A minibinder against a Chloroflexota thioredoxin family protein

The target was a thioredoxin family protein from Chloroflexota, possibly a single domain of a longer chain.

Target sequence: MKIELLWFDGCPNHKAADKLLSQTLSELDISDPIQRIEVPDLATGEQTKFAGSPSIRIDDIDIDPTYEDTGDYTPRCRVYFTSDGFKGVPEKAWIVDSLGRASQEIAALNS

The site lay mostly on loops, which the starting design, a 72-residue minibinder, approached with its first and fourth helices and a loop.

Starting sequence: SEERFLRDLAKFVNAKGIQPEPGESAEEFAHRTLRLFLRSRGEDLGPEEQKRLFPRALSSLKSAYNDMMKNQ

Predicted structure:
Amino acid sequence: MKIELLWFDGCPNHKAADKLLSQTLSELDISDPIQRIEVPDLATGEQTKFAGSPSIRIDDIDIDPTYEDTGDYTPRCRVYFTSDGFKGVPEKAWIVDSLGRASQEIAALNS
Amino acid sequence: SEERFLRDLAKFVNAKGIQPEPGESAEEFAHRTLRLFLRSRGEDLGPEEQKRLFPRALSSLKSAYNDMMKNQ
Repeated sequence: MKIELLWFDGCPNHKAADKLLSQTLSELDISDPIQRIEVPDLATGEQTKFAGSPSIRIDDIDIDPTYEDTGDYTPRCRVYFTSDGFKGVPEKAWIVDSLGRASQEIAALNS
Repeated sequence: SEERFLRDLAKFVNAKGIQPEPGESAEEFAHRTLRLFLRSRGEDLGPEEQKRLFPRALSSLKSAYNDMMKNQ
């Protein structure tokens, strides 16, 4: 599976998101590497359709179930509405669910 | 419901790319953002709904401010 962490240096929350993602992968025995993509400017944001920092994608799908492409790809901070309120990092359950979906798709292809 | 109101508020912040302005405090950011959100919806909230929803919405926006500004 493809695991991406997109980030902008002006929003330091990517460090916490990286830690959460890394820990979740370890807990699930997933060894696929994290591709860390810096988005320092609008041109890169447009190329990646950047949704704000930090963003996590599994097989090109944003882990936030409410994700919508707004057309604004500027390097900026992102707000998540989690079960614990507004946060600057995504909810762990979204990571787990997205990894579970991706793992099931791989298993189906190998069957 | 309160959950739907807060979910729509978070979506609004992301969709409009609302960020803290230079020198803006958490309190100022929260009030400015909530005002923009209410204007965008055109909703006419009664006093009881305001008393219930605005404290939670302002608290949530201040929390988001702190995460955006982290050690700023």

The loop residues of the site included the target's E68, R76, C77, V79, F81 and G85 to G88, with P12 and N13 on an adjoining helix. All structures and binding outcomes here were computed, and none was measured experimentally. A script introduced mutations into the binder, and each variant was compared with its parent, the best design up to that point.

The first variant combined S60→V and D67→Q in helix 4, where S60 rested against target F86 and D67 hydrogen-bonded to target N13 and G88. With these mutations, the target was predicted to find the binder a looser partner. No reliable complex emerged, and either a branched side chain at 60 or the loss of charge at 67 could have been responsible.

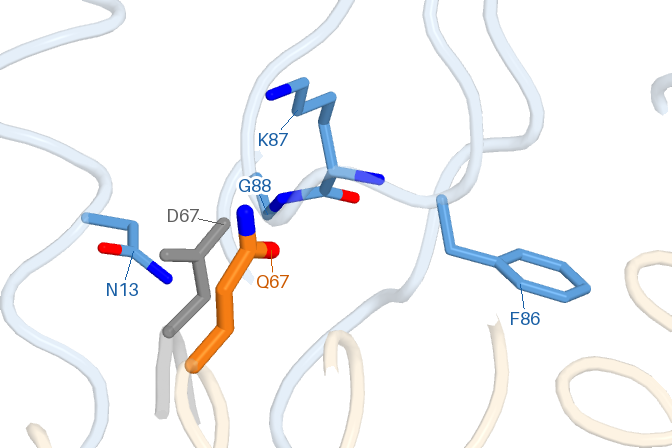
D67→Q near target N13, F86, K87 and G88, with the old side chain in gray, the new one in orange and target residues in blue. Dashes in these pictures mark polar contacts in a single prediction; only those that persist from model to model count as bonds in the text.

A10→V enlarged a helix 1 residue that touched target F86. The prediction classed it as affinity-enhancing. Valine retained F86 and also reached target V79 and F81, suggesting that it filled a hydrophobic hollow that alanine had left partly empty. This variant became the parent.

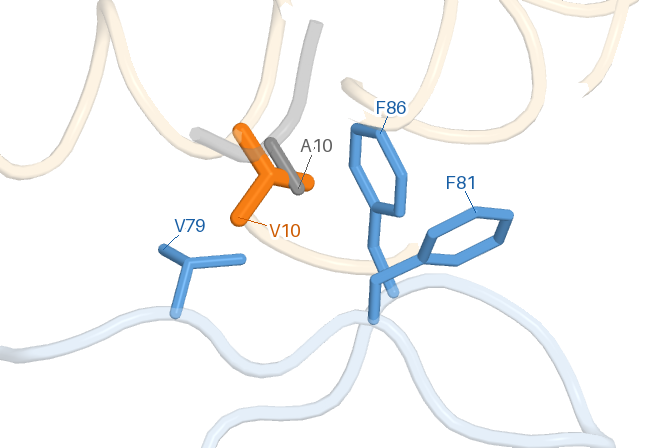
A10→V with target V79, F81 and F86.

Q19→R altered a loop residue that lay against target R76 and C77 and hydrogen-bonded to the C77 backbone. All told, this variant was predicted to bind much more weakly. Its placement was uncertain, but arginine may have forfeited the hydrogen bond while bringing a positive charge close to that of R76.

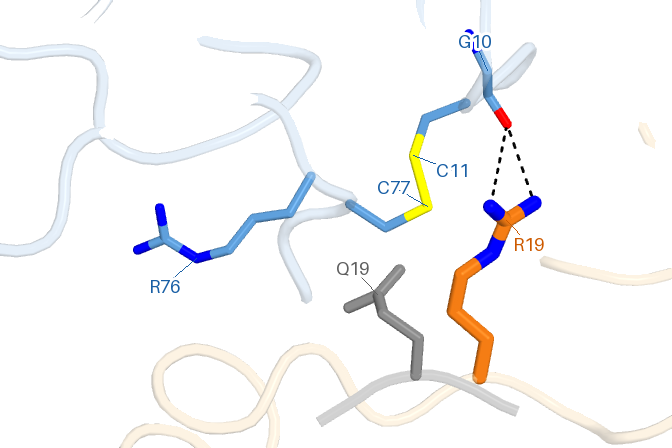
Q19→R near target R76 and C77.

R7→L replaced a helix 1 arginine that leaned on target F81. It made the binder, by prediction, neither tighter nor looser than the parent, and was not kept. Leucine touched F81 and target T66, so a nonpolar side chain apparently served about as well as the arginine's aliphatic stem.

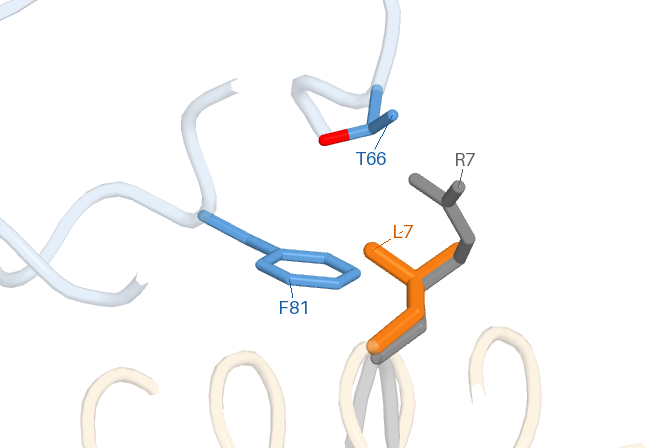
R7→L with target T66 and F81.

L61→F changed a helix 4 leucine in contact with target F86. Given this mutation, the target was expected to find the binder a far looser partner. The model could not place it with confidence; the rigid ring was perhaps too bulky for the space beside F86.

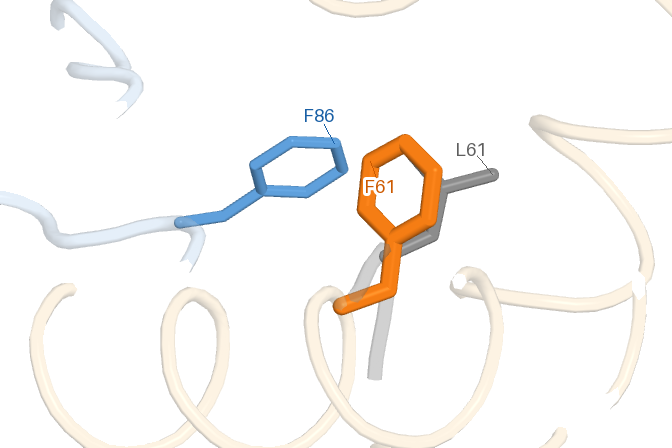
L61→F beside target F86.

V10→I and N14→Y were introduced together in helix 1. V10 met target V79, F81 and F86, while N14 hydrogen-bonded through its own backbone to target R76 and also bonded to the backbone of V79. The pair was predicted to be strongly affinity-reducing, and no dependable pose was found. Both mutations added bulk, and tyrosine probably could not reproduce the bond to V79.

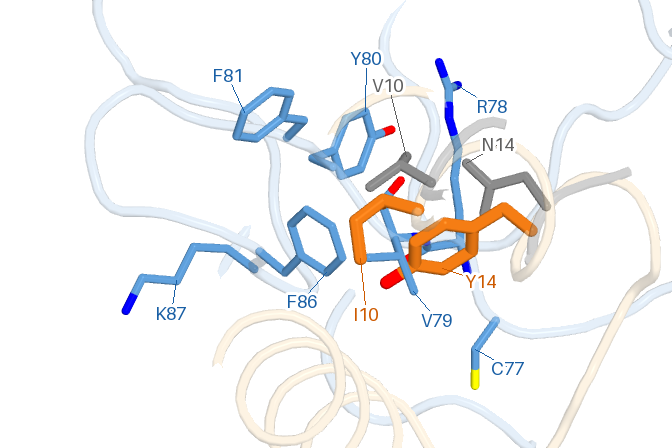
N14→Y and V10→I, laid onto the parent's pose, near target C77, V79, F81 and F86.

L6→D and N14→P changed the same asparagine along with a helix 1 leucine that lay against target F81 and F86. Overall, the variant's modelled binding was much weaker, with no trustworthy complex. Either mutation could explain this, since aspartate would put a charge against aromatic rings, and proline both disrupts helices and lacks asparagine's side-chain amide.

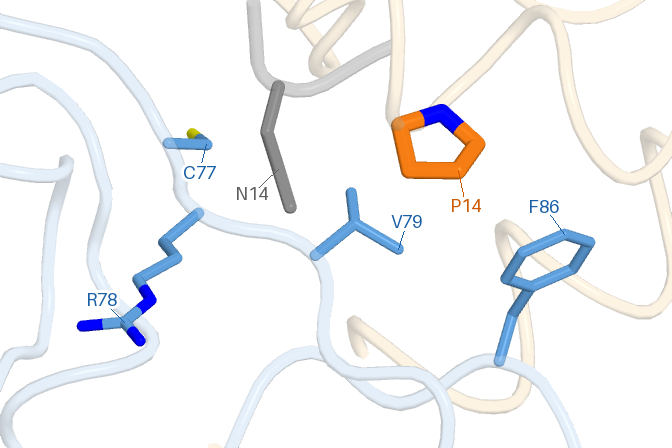
N14→P near target C77, R78, V79 and F86.

R7→I and K11→R affected the contact of R7 with target F81 and the salt bridge from K11, also in helix 1, to target E68. Together they yielded a looser binder in the prediction. No convincing pose was obtained, and because the charge at 11 was preserved and leucine had been tolerated at 7, the cause remained unclear.

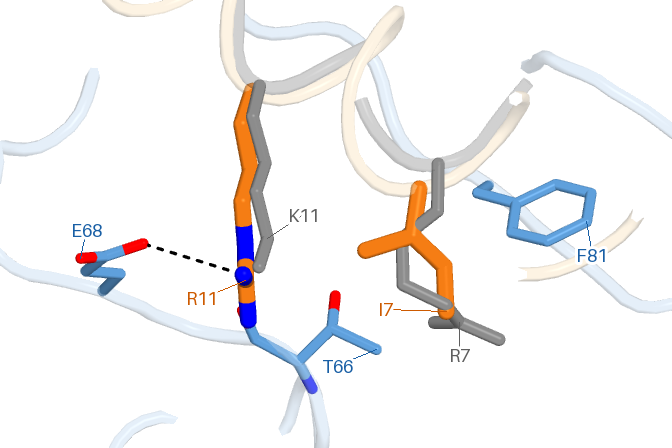
K11→R and R7→I near target T66, E68 and F81.

S60→R and A64→I enlarged two helix 4 residues that touched target F86, with A64 also meeting target V79. Once both were introduced, the predicted partnership with the target was far looser. The complex could not be modelled reliably, possibly because one or both side chains held the helix away from the target.

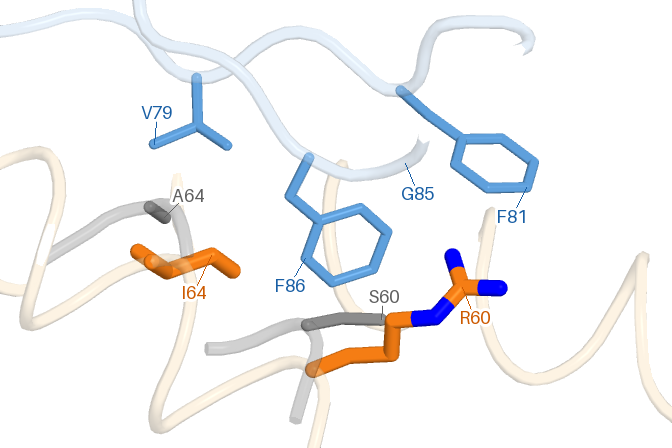
A64→I and S60→R near target V79, F81, G85 and F86.

E43→L, in a loop with no consistent target contact, was paired with A64→V at the position facing target V79 and F86. The computed effect was to enhance affinity. L43 made no consistent contact either, whereas V64 added target K87; binder N71 also gained target P12, and D67 lost K87. Extra packing at 64 may have helped, but an indirect effect of L43 could not be excluded. Both mutations passed into the new parent.

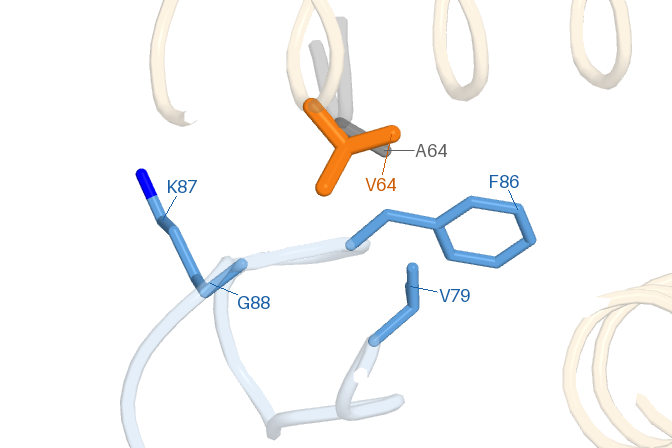
A64→V with target V79, F86, K87 and G88.

S60→V was then tested alone, again replacing the serine next to target F86. On balance, this variant was predicted to bind much more weakly, and it had no well-defined pose. Valine's nonpolar branch close to the backbone seemed ill suited to this position.

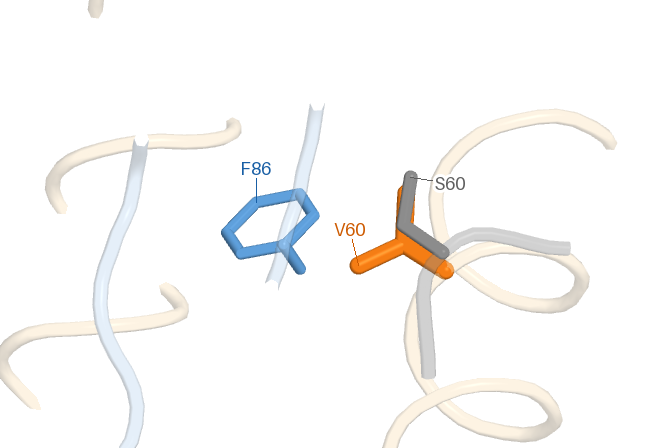
S60→V beside target F86.

E3→I and V10→T changed a helix 1 glutamate touching target F81 and the valine among target V79, F81 and F86. Relative to the parent, they were expected to make a looser binder. Both new residues kept the same neighbours. Threonine resembles valine in shape, so burying its hydroxyl was a plausible cost, although the effect of I3 was not separated.

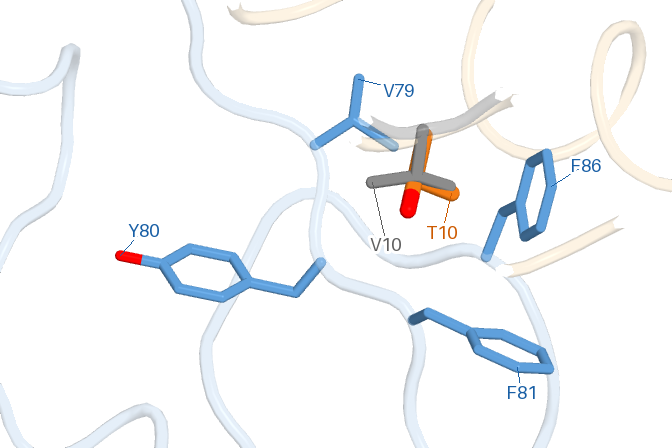
V10→T with target V79, Y80, F81 and F86.

L6→F put a ring in place of the leucine against target F81 and F86. The target was predicted to hold this variant far more loosely. Phenylalanine still touched both residues, but binder V64 lost target K87, hinting that the added bulk had shifted the fit.

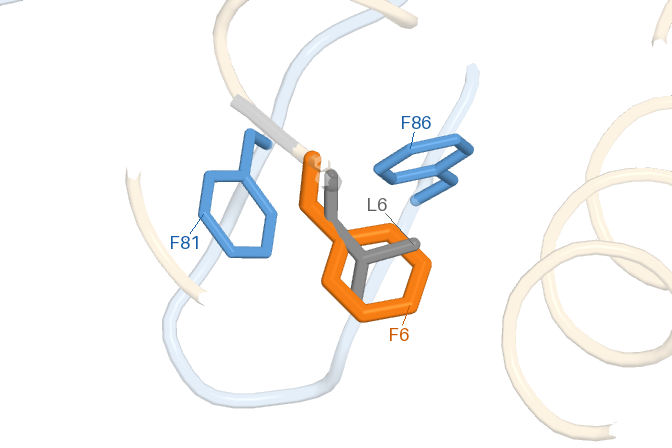
L6→F with target F81 and F86.

G17→A added a methyl group to a loop residue that only grazed target D72 and R76. The model marked it as affinity-enhancing. Alanine settled against R76, although binder A15 lost target T70. The new contact, perhaps with some stiffening of the loop, could account for the gain, and the mutation was carried forward.

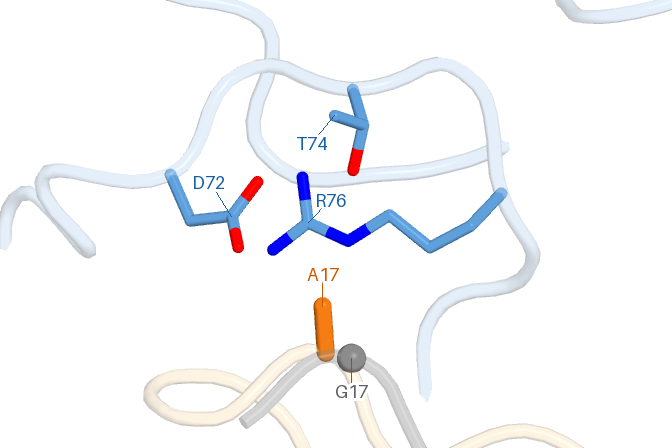
G17→A with target D72, T74 and R76.

L61→Y and M68→L altered helix 4 residues in contact with target F86 and C77, respectively. Taken together, they gave much weaker predicted binding and no credible pose. This agreed with the earlier result for an aromatic residue at 61, leaving the contribution of L68 unknown.

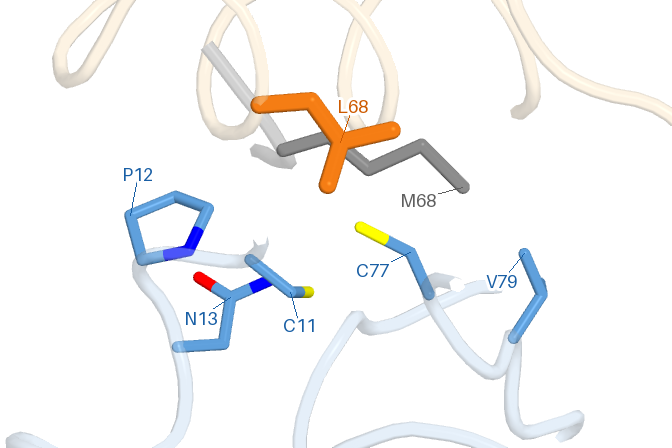
M68→L near target P12, N13, C77 and V79.

D67→N removed the charge from the aspartate that hydrogen-bonded to the backbone of target G88. It made for a far looser binder in the model. Asparagine merely brushed G88 and its surroundings; elsewhere some contacts formed, but binder K11, Q19 and L61 lost their packing with target E68, C77 and F86. A carboxylate probably accepted the backbone hydrogen bond better than a neutral amide could.

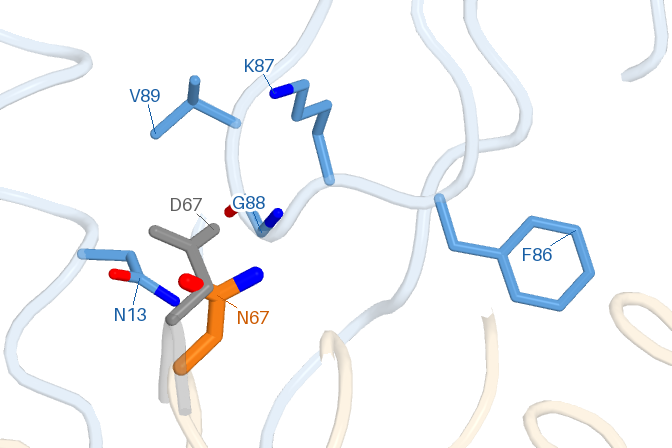
D67→N with target N13, F86, K87 and G88.

S60→E and V64→A changed the serine beside target F86 and the valine touching target V79, F86 and K87. With both in place, the target was predicted to find a tighter partner. E60 lay along target G85 and F86 and hydrogen-bonded to the F86 backbone, as did binder S63, while A64 retained only V79. Glutamate's unbranched stem and polar tip appeared to suit this loop edge, though the return to alanine may also have let the helix settle. This variant became the parent.

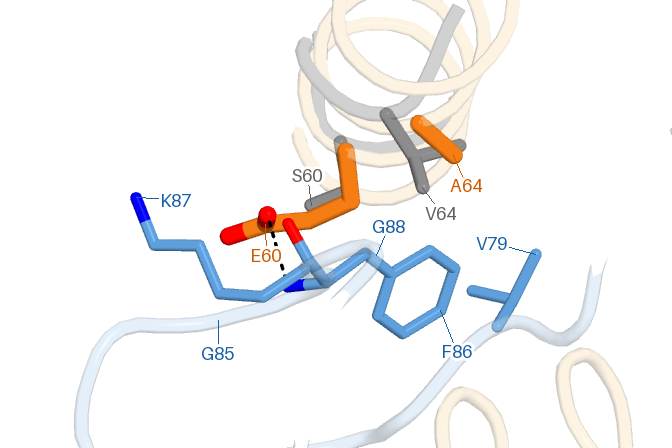
V64→A and S60→E with target V79, G85, F86 and K87.

V10→I, this time alone, lengthened the side chain among target V79, F81 and F86. It was computed to reduce affinity sharply. Isoleucine kept those neighbours, but binder K11 lost its packing with target E68 and A15 regained target T70. The hollow seemingly had room for valine and little more.

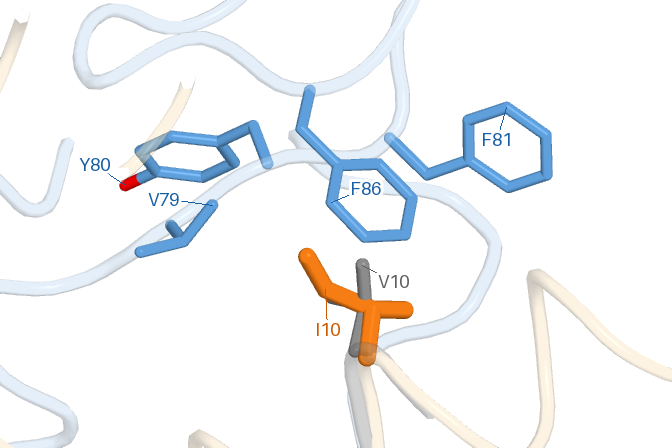
V10→I with target V79, Y80, F81 and F86.

E60→A and K70→R replaced the glutamate bonded to the target F86 backbone and a loop lysine that skimmed target P12 and N13. All told, the variant was expected to bind much more weakly. A60 still touched F86 but lost the hydrogen bond and target G85, while R70 bonded to N13, and binder K11 and Q19 lost packing contacts. Removal of the glutamate was the likelier cause, although it was not isolated.

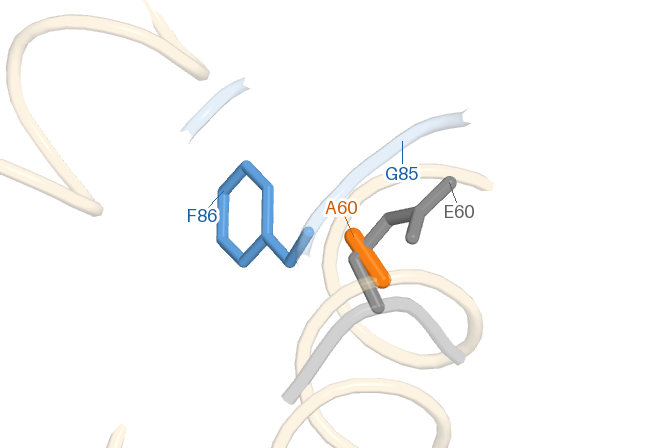
E60→A with target G85 and F86.

The best design overall was therefore the S60→E, V64→A variant, which differed from the start by A10→V, G17→A, E43→L and S60→E. Its modelled interface was confident, and its predicted binding was far better than that of the starting design.

Final sequence: SEERFLRDLVKFVNAKAIQPEPGESAEEFAHRTLRLFLRSRGLDLGPEEQKRLFPRALSELKSAYNDMMKNQ

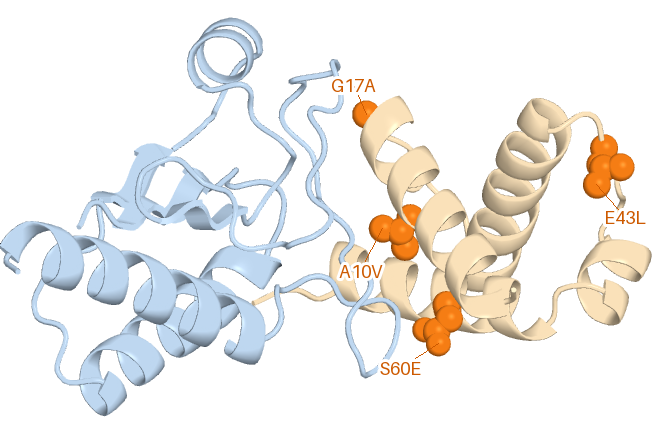
The final complex, with the target in pale blue, the binder in pale orange and side chains that differ from the start as orange spheres.

The predictions favored a closely fitted hydrophobic core against target V79, F81 and F86, made of binder valine at 10, leucines at 6 and 61, and a small residue at 64. Around it, they favored polar groups that engaged the target's backbone: N14 with V79, Q19 with C77, D67 with G88, and S63 and probably E60 with F86. Alanine at binder position 17 suited target R76, and the K11 salt bridge to target E68 was retained, while position 7 accepted arginine or leucine. The predictions argued against aromatic rings at 6 or 61, isoleucine at 10, valine at 60, arginine at 19 and a neutral amide at 67, and less certainly against polar residues in the core or replacement of N14.